A tryptophan, the only one in the target chain, lay among aliphatic side chains at the site chosen for binding. The target was a cytokinin riboside 5'-monophosphate phosphoribohydrolase from Actinomycetes, and its partner was a 63-residue minibinder.

Target sequence: MNQPLSVCVYCASGPRHPELLDLATRLGTAIAERGWTLVSGGGNVSAMGAVAHAARAAGGRTIGVIPKTLVHREVADTDADELVVTTTMRERKQIMEDRSDAFITLPGGNRHSRGGLRDLDRRLPGIT

Starting binder sequence: DVVDRMLNFISRMKELNRELRERLKNPGPPESFRVDFEFGGFVISVSVKVISPEEAAKLYANQ

A model of the two together, with the target as the first chain:
């Protein structure tokens, strides 16, 4: 029962917080260390680049999905094990979703108070 | 470590979903599980795909 998972990490464009870049690096490393595949937007900038680089440095497989129009702006990650170049942003999003078992969304750099900004579908036993 | 908690959540949800499908033969409509984690005043959203309606349709069609 050793089926590897694929985890998509969504990175908001242009995050500036070093804490979030560090988290992205730690996520990429940890995903790879579990033998899982990283799915990203296929760019090599900021947090998106950091997560993909860390995953590969830890020996993990990476898949990037980038629309042709953003190849230059986001600096396409040609070192990805698979780089899917799409025609539209809709296709990018659809392929990222189709290729992934789970999704982690990193925020765009705004800090939030915890009050009232939660969306929980279910509470689960064993999560502490 | 928030990273371990996020990845453990993903792993547990995928294992639970697989176990549930095996036990019930015909599980109900697929759902996604979503939990928010706090990190340094930021909120990190994690969601886990249980099974898509398309995958469920394929499974039921083969039964």
């Amino acid at each position: 029962m050793n089926q590897p998972l694929s985890v998509c990490v969504y990175c908001a464009s242009g995050p500036r917080h070093p804490e979030l870049l560090d988290l992205a690096t730690r996520l990429g490393t940890a995903i790879a260390e579990r033998g899982w595949t990283l799915v990203s937007g296929g760019g090599n900038v900021s947090a998106m680049g950091a997560v993909a680089h860390a995953a590969r440095a830890a020996g993990g497989r990476t898949i990037g999905v980038i629309p042709k129009t953003l190849v230059h702006r986001e600096v396409a990650d040609t070192d990805a094990d698979e780089l899917v170049v799409t025609t539209t942003m809709r296709e990018r999003k659809q392929i990222m979703e189709d290729r992934s078992d789970a999704f982690i969304t990193l925020p765009g750099g705004n800090r939030h108070s915890r009050g009232g900004l939660r969306d929980l579908d279910r509470r689960l036993p064993g999560i502490t | 470590d928030v990273v371990d908690r996020m990845l453990n959540f993903i792993s547990r949800m995928k294992e639970l979903n697989r176990e549930l499908r095996e036990r019930l033969k015909n599980p109900g409509p697929p759902e996604s599980f979503r939990v928010d984690f706090e990190f340094g005043g930021f909120v990190i959203s994690v969601s886990v795909k249980v099974i898509s309606p398309e995958e469920a349709a394929k499974l039921y069609a083969n039964q």

All structures and binding changes described here were predicted by computation, and none was observed in an experiment.

The binder's first helix lay across the target's Leu27, Trp36 and Ile104, with salt bridges to Arg26, Arg34 and Asp101 around the edges. Its second strand paired through the backbone with the target strand carrying Phe103 and Thr105. Each new design added one mutation to the best binder so far, called the working design, and was compared with it.

The first design had tyrosine in place of the binder's Phe39, in the first strand, and the change was predicted to be neutral. The ring still rested on the target's Glu19 and Leu23, and gained a hydrogen bond to Arg26, while the binder's Met6 lost touch with target Leu27. A new hydrogen bond may earn little when its partners could equally bond to water. Phenylalanine stayed.

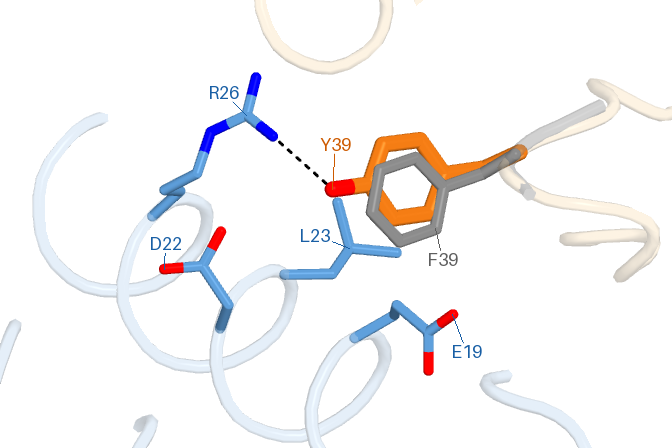
Tyrosine (new side chain, orange) in place of Phe39 (old side chain, gray), with target residues Glu19, Asp22, Leu23 and Arg26 in blue. Here and below, any dashes link polar atoms that lie close in one sampled model; the discussion ignores those that don't recur across predictions.

Alanine in place of Val43, in the binder's second strand, was predicted to be harmless, though no improvement. Valine only grazed the target's Thr105 and Pro107, and alanine just reached Pro107 and His112, so there was probably little packing to lose. The working design kept valine.

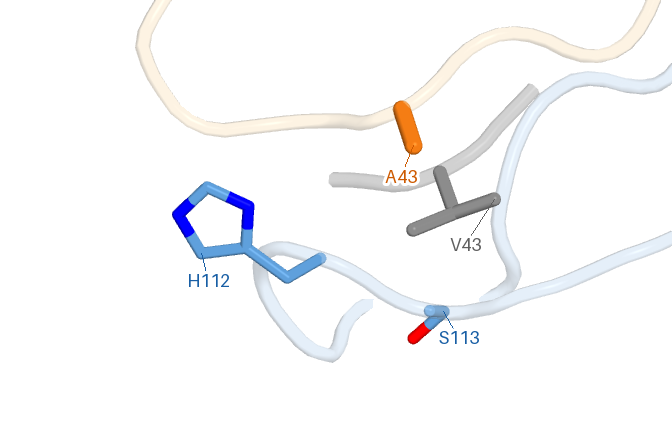
Alanine in place of Val43, near the target's His112 and Ser113.

With proline in place of the binder's Gly28, the predicted effect was positive. Neither residue made a lasting contact with the target, so contacts did not explain the gain. The position lay among other prolines in the loop after the first helix, and exchanging the most flexible residue for the most constrained may have steadied that loop. This became the working design.

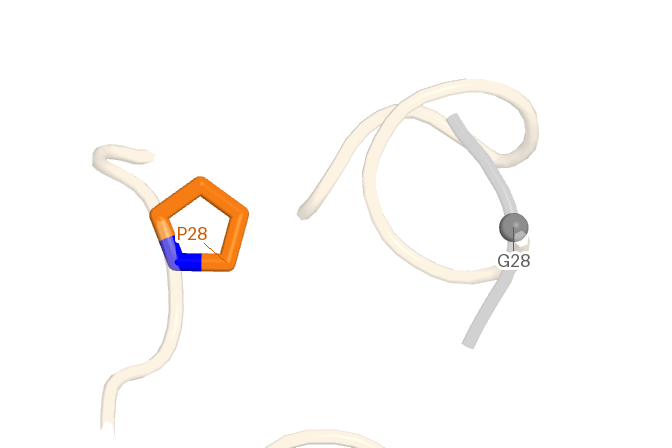
Proline in place of Gly28, with the old binder laid onto the new pose and no target residue close enough to draw.

Methionine in place of Val46, in the binder's second strand, weakened the modelled interaction. Both side chains leaned on the target's Ile104, but with methionine present, the binder's Ile10 no longer reached that residue. The longer chain may have crowded a spot that helix and strand had shared, and valine is also better suited to a strand. The mutation was dropped.

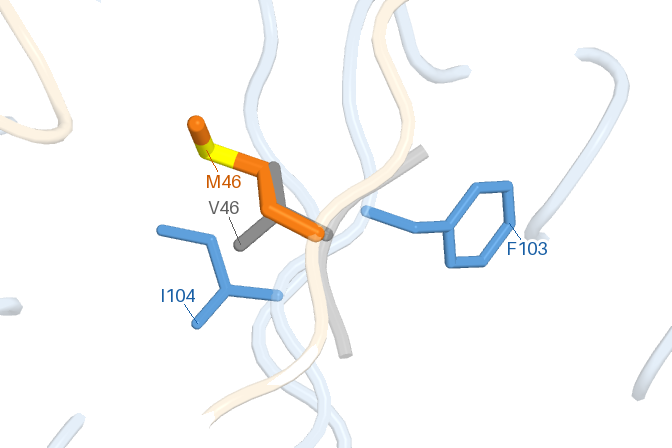
Methionine in place of Val46, beside the target's Phe103 and Ile104.

Further along that strand, isoleucine in place of Val48 was predicted to be neutral. Valine had only brushed the target's Asp101 and Ala102, whereas isoleucine settled against Ala102. However, the binder's Lys49 lost its hydrogen bonds to the backbone of target Glu97, Ser100 and Asp101. The gain and losses may have cancelled, and valine was retained.

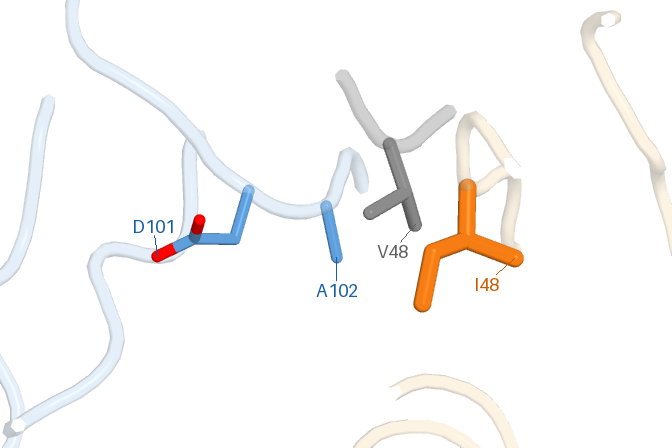
Isoleucine in place of Val48, next to the target's Asp101 and Ala102.

Glutamate in place of Phe42, at the start of the binder's second strand, left the modelled interaction about as strong as before. The ring had touched the target's His17, Leu20, Pro107, Gly109 and Asn110, of which glutamate kept only Pro107. The salt bridge from binder Asp4 to target Arg34 also went, as did packing by binder Met6 and Ile44. The contacts did not explain why these losses cost so little. Phenylalanine remained.

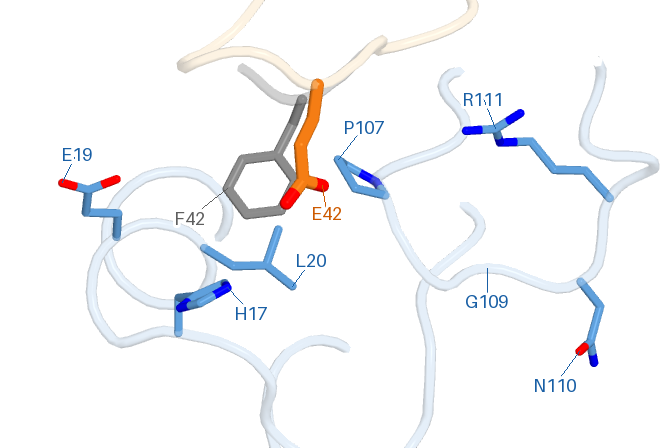
Glutamate in place of Phe42, among the target's His17, Leu20, Pro107, Gly109, Asn110 and Arg111.

Asparagine in place of Phe9, in the binder's first helix, was predicted to be deleterious. The ring had met the target's Leu124 and Ile127 in the starting complex, but neither residue held a steady target contact in this comparison. The cause may have been within the binder, since asparagine offers little hydrophobic surface and is a poor helix former. It was not adopted.

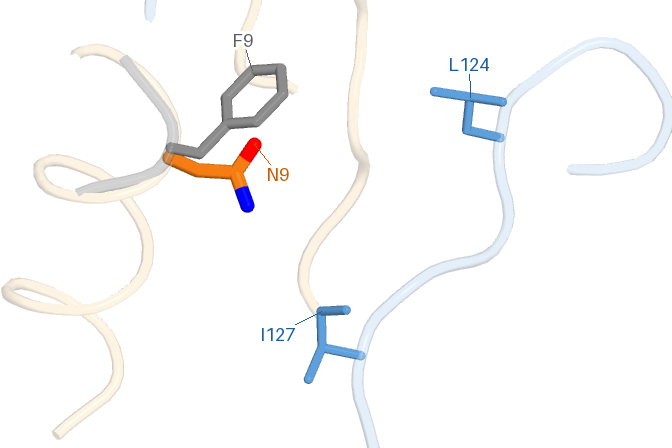
Asparagine in place of Phe9, shown with the target's Leu124 and Ile127.

In the same helix, tyrosine in place of Glu15 had a negative predicted effect. Glutamate had lightly touched the target's Asn2, and tyrosine made equally faint contact with Met1 and Gln3. Farther away, the binder's Asp1 lost its salt bridge to target Arg26. The target's N-terminus apparently offered the ring no pocket to make up for that, and glutamate was kept.

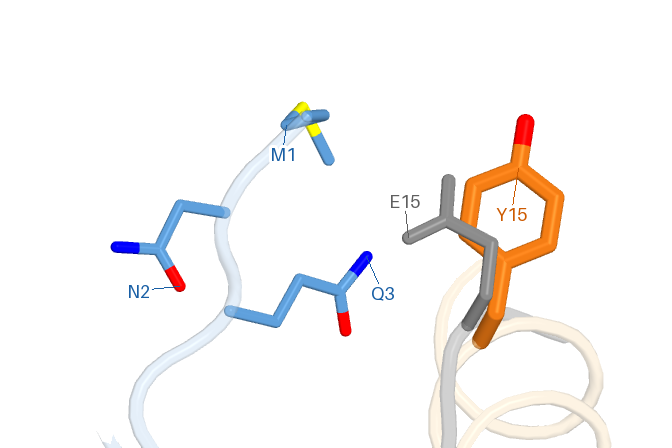
Tyrosine in place of Glu15, near the target's Met1, Asn2 and Gln3.

Tyrosine in place of the binder's Val3 was predicted to be very harmful. Valine, near the start of the first helix, had nestled against the target's Arg26 and Leu27, and with tyrosine the binder could no longer be placed reliably. A large ring probably did not fit where the two helices met. The working design was unchanged.

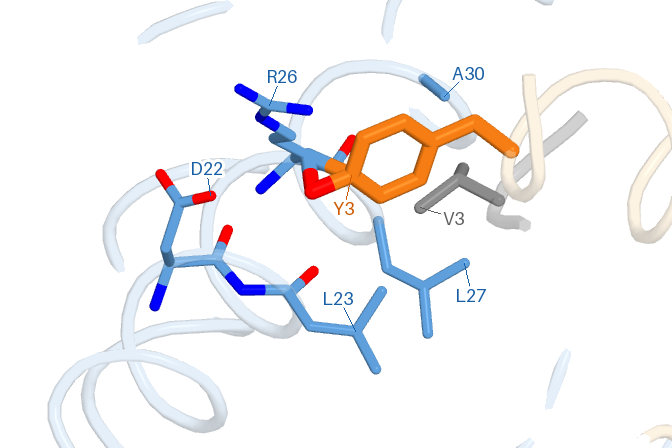
Tyrosine in place of Val3, facing the target's Leu23, Arg26, Leu27 and Ala30.

Proline in place of Ser45, in the binder's second strand, was predicted to be beneficial. The backbone hydrogen bond to the target's Thr105 survived, and the ring added packing against that residue. Proline has no amide hydrogen to donate and often disrupts strands, but its carbonyl can still accept a bond. The gain came even though binder Met6 left target Leu27 and binder Asp36 drew near the similarly charged target Asp119. This became the working design, carrying Pro28 and Pro45.

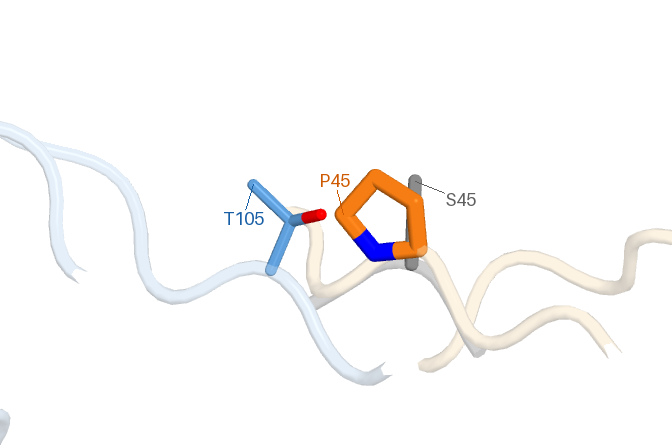
Proline in place of Ser45, against the target's Thr105.

With methionine in place of the binder's new Pro45, the modelled interaction became much weaker. Methionine kept both the backbone bond and the packing with target Thr105, and binder Asp36 moved away from target Asp119, so the contacts did not account for the drop. Since proline outdid both serine and methionine, its advantage may have come from its compact ring and restricted backbone. Proline stayed.

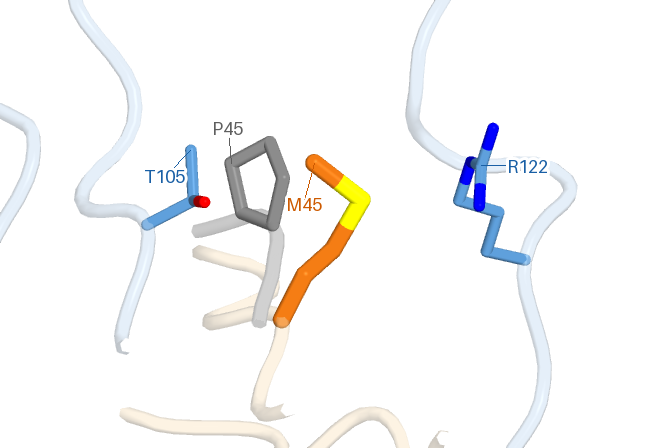
Methionine in place of Pro45, with the target's Thr105 and Arg122.

Next door, tyrosine in place of the binder's Ile44 was predicted to be strongly deleterious. Isoleucine had lain against the target's Leu23 and Pro107, whereas the variant had no dependable binding position. A bulky ring with a polar tip probably suited this hydrophobic spot less well than a branched aliphatic chain. The mutation was discarded.

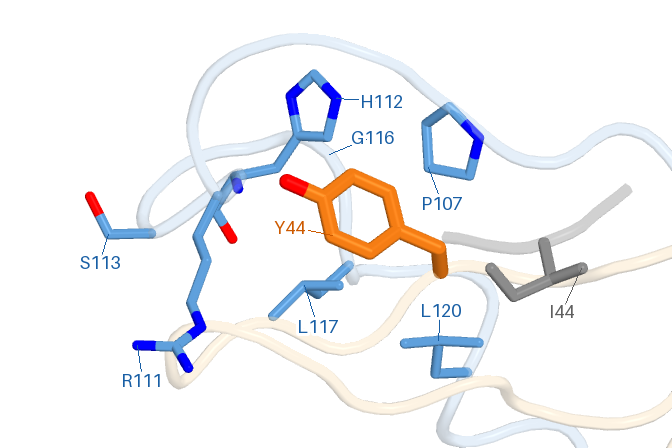
Tyrosine in place of Ile44, laid onto the earlier design's pose near the target's Pro107, Arg111, His112, Leu117 and Leu120.

For threonine in place of Ile10, in the binder's first helix, the predicted effect was strongly negative. Isoleucine had reached into a hydrophobic patch formed by the target's Val7, Trp36, Ala102 and Ile104, and with threonine the arrangement of the complex became uncertain. Threonine is similarly branched but smaller, so it likely underfilled the patch while bringing a hydroxyl into nonpolar surroundings. Isoleucine was retained.

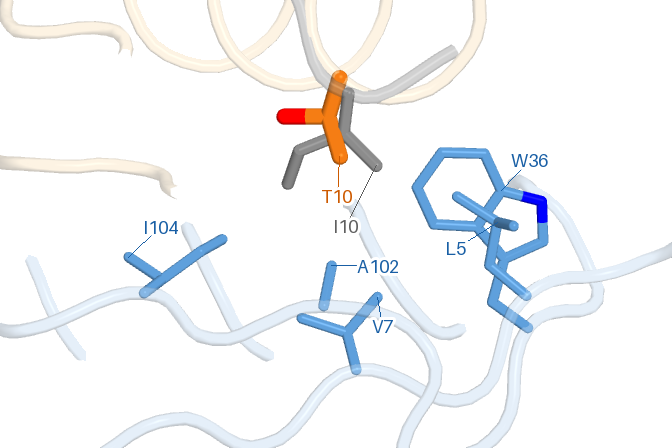
Threonine in place of Ile10, surrounded by the target's Leu5, Val7, Trp36, Ala102 and Ile104.

Histidine in place of Arg18, later in that helix, greatly weakened the modelled interaction. Arginine had rested against the target's Met1, while histidine found no stable partner and the binder shifted on the target. The shorter side chain may have lacked the reach to hold this edge of the interface. It was not carried forward.

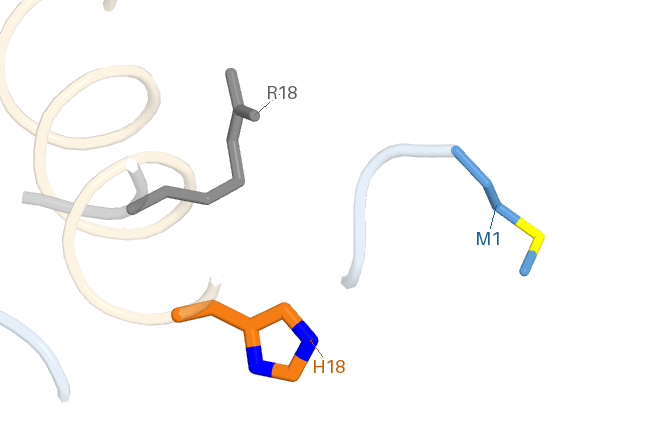
Histidine in place of Arg18, near the target's Met1.

Tryptophan in place of the same Arg18 was predicted to be harmful, though less so than histidine. It too lost the contact with target Met1, and separating binder Asp36 from target Asp119 did not compensate. Both aromatic replacements pointed to a preference for arginine's long, flexible, charged side chain, which the working design kept.

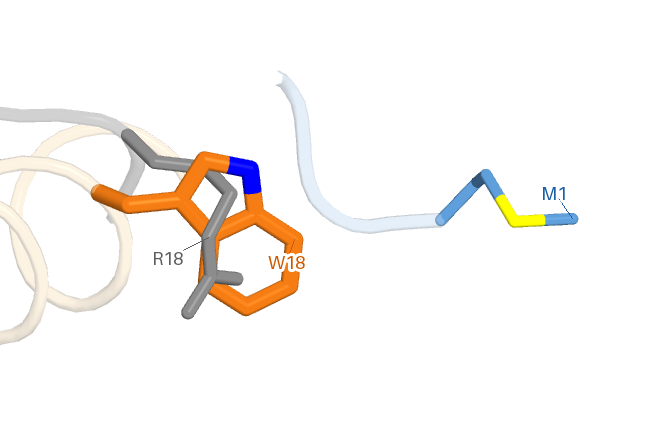
Tryptophan in place of Arg18, near the target's Met1.

Isoleucine in place of the binder's Val3 was predicted to be highly deleterious. Valine had fitted against the target's Arg26 and Leu27, yet just one more carbon left the binder without a convincing placement. Together with the tyrosine result, this suggested very little spare room at the position. Valine remained.

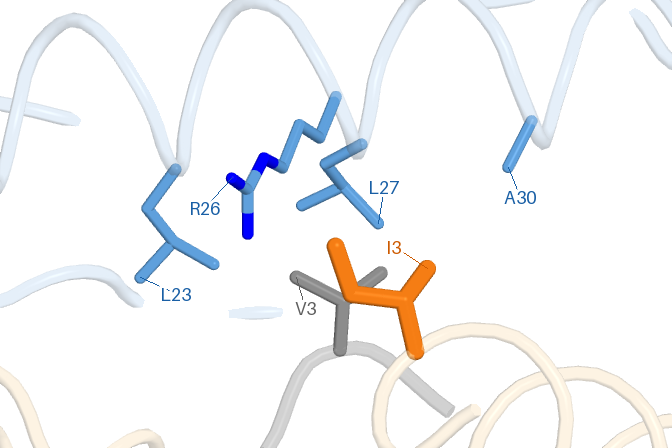
Isoleucine in place of Val3, facing the target's Leu23, Arg26, Leu27 and Ala30.

Proline in place of the binder's Ile10 had a large negative predicted effect. Isoleucine's hold on the target's Val7, Trp36, Ala102 and Ile104 gave way to a complex that could not be modelled with confidence. Like threonine, proline was probably too small for the patch, and in mid-helix it would also break a backbone hydrogen bond. The mutation was set aside.

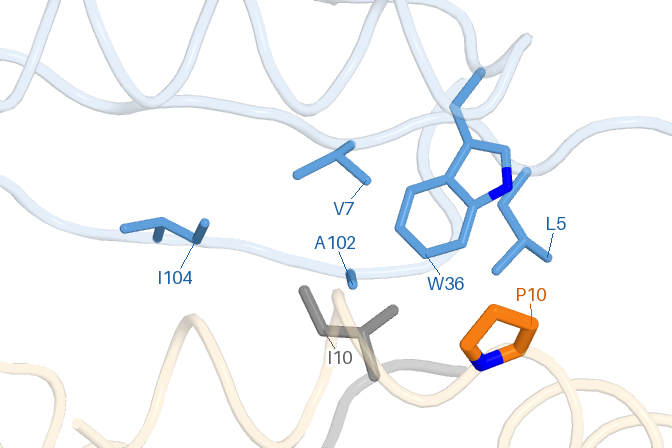
Proline in place of Ile10, laid onto the earlier design's pose among the target's Val7, Trp36, Ala102 and Ile104.

With leucine in place of the binder's Phe9, the modelled interaction was far weaker. In this working design the ring touched the target's Ile127, but leucine made no persistent contact. The binder shifted, its Gly41 lost a backbone hydrogen bond to target His112, and its Asp36 left target Asp119. Leucine is hydrophobic and favors helices, so this result and the asparagine one together suggested that the ring's size or shape mattered. Phenylalanine stayed.

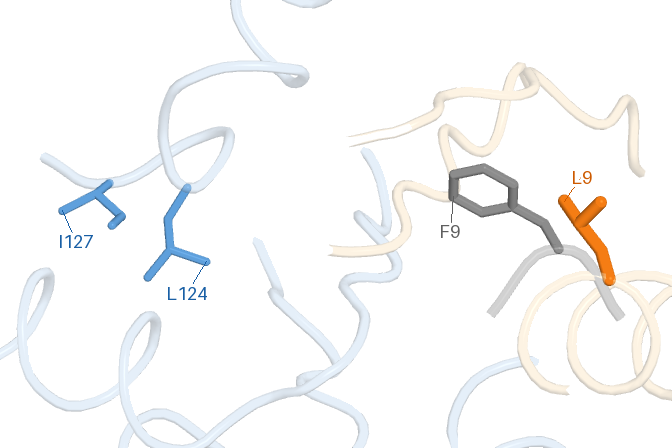
Leucine in place of Phe9, shown with the target's Leu124 and Ile127.

The best design overall had proline in place of both Gly28 and Ser45. Its predicted binding was far better than that of the starting binder, and its interface was modelled with confidence.

Final binder sequence: DVVDRMLNFISRMKELNRELRERLKNPPPPESFRVDFEFGGFVIPVSVKVISPEEAAKLYANQ

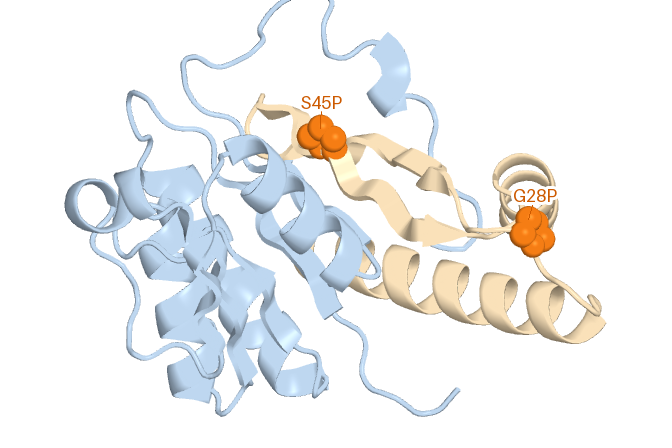
The whole final complex, with the target in pale blue, the binder in pale orange and the side chains of Pro28 and Pro45 as orange spheres.

For this target, the predictions favored a binder with closely fitted hydrophobic side chains: valine at position 3 against the target's Arg26 and Leu27, isoleucine at 10 in the Trp36 patch, isoleucine at 44 against Leu23 and Pro107, and valine at 46 against Ile104. They also favored phenylalanine at 9 and arginine at 18, near the two ends of the target chain, and proline at 45 in the paired strand and at 28 in the loop away from the interface. The binder's Leu7 beside target Trp36, and the salt bridges from its Asp1, Asp4 and Lys14 to target Arg26, Arg34 and Asp101, completed the modelled interface, although those positions were never mutated.

Binder positions 39, 42, 43 and 48 each tolerated the one replacement tried, without predicted gain. The predictions argued against extra bulk at 3, 44 and 46, smaller or polar residues at 9 and 10, aromatic rings at 15 and 18, and methionine at 45.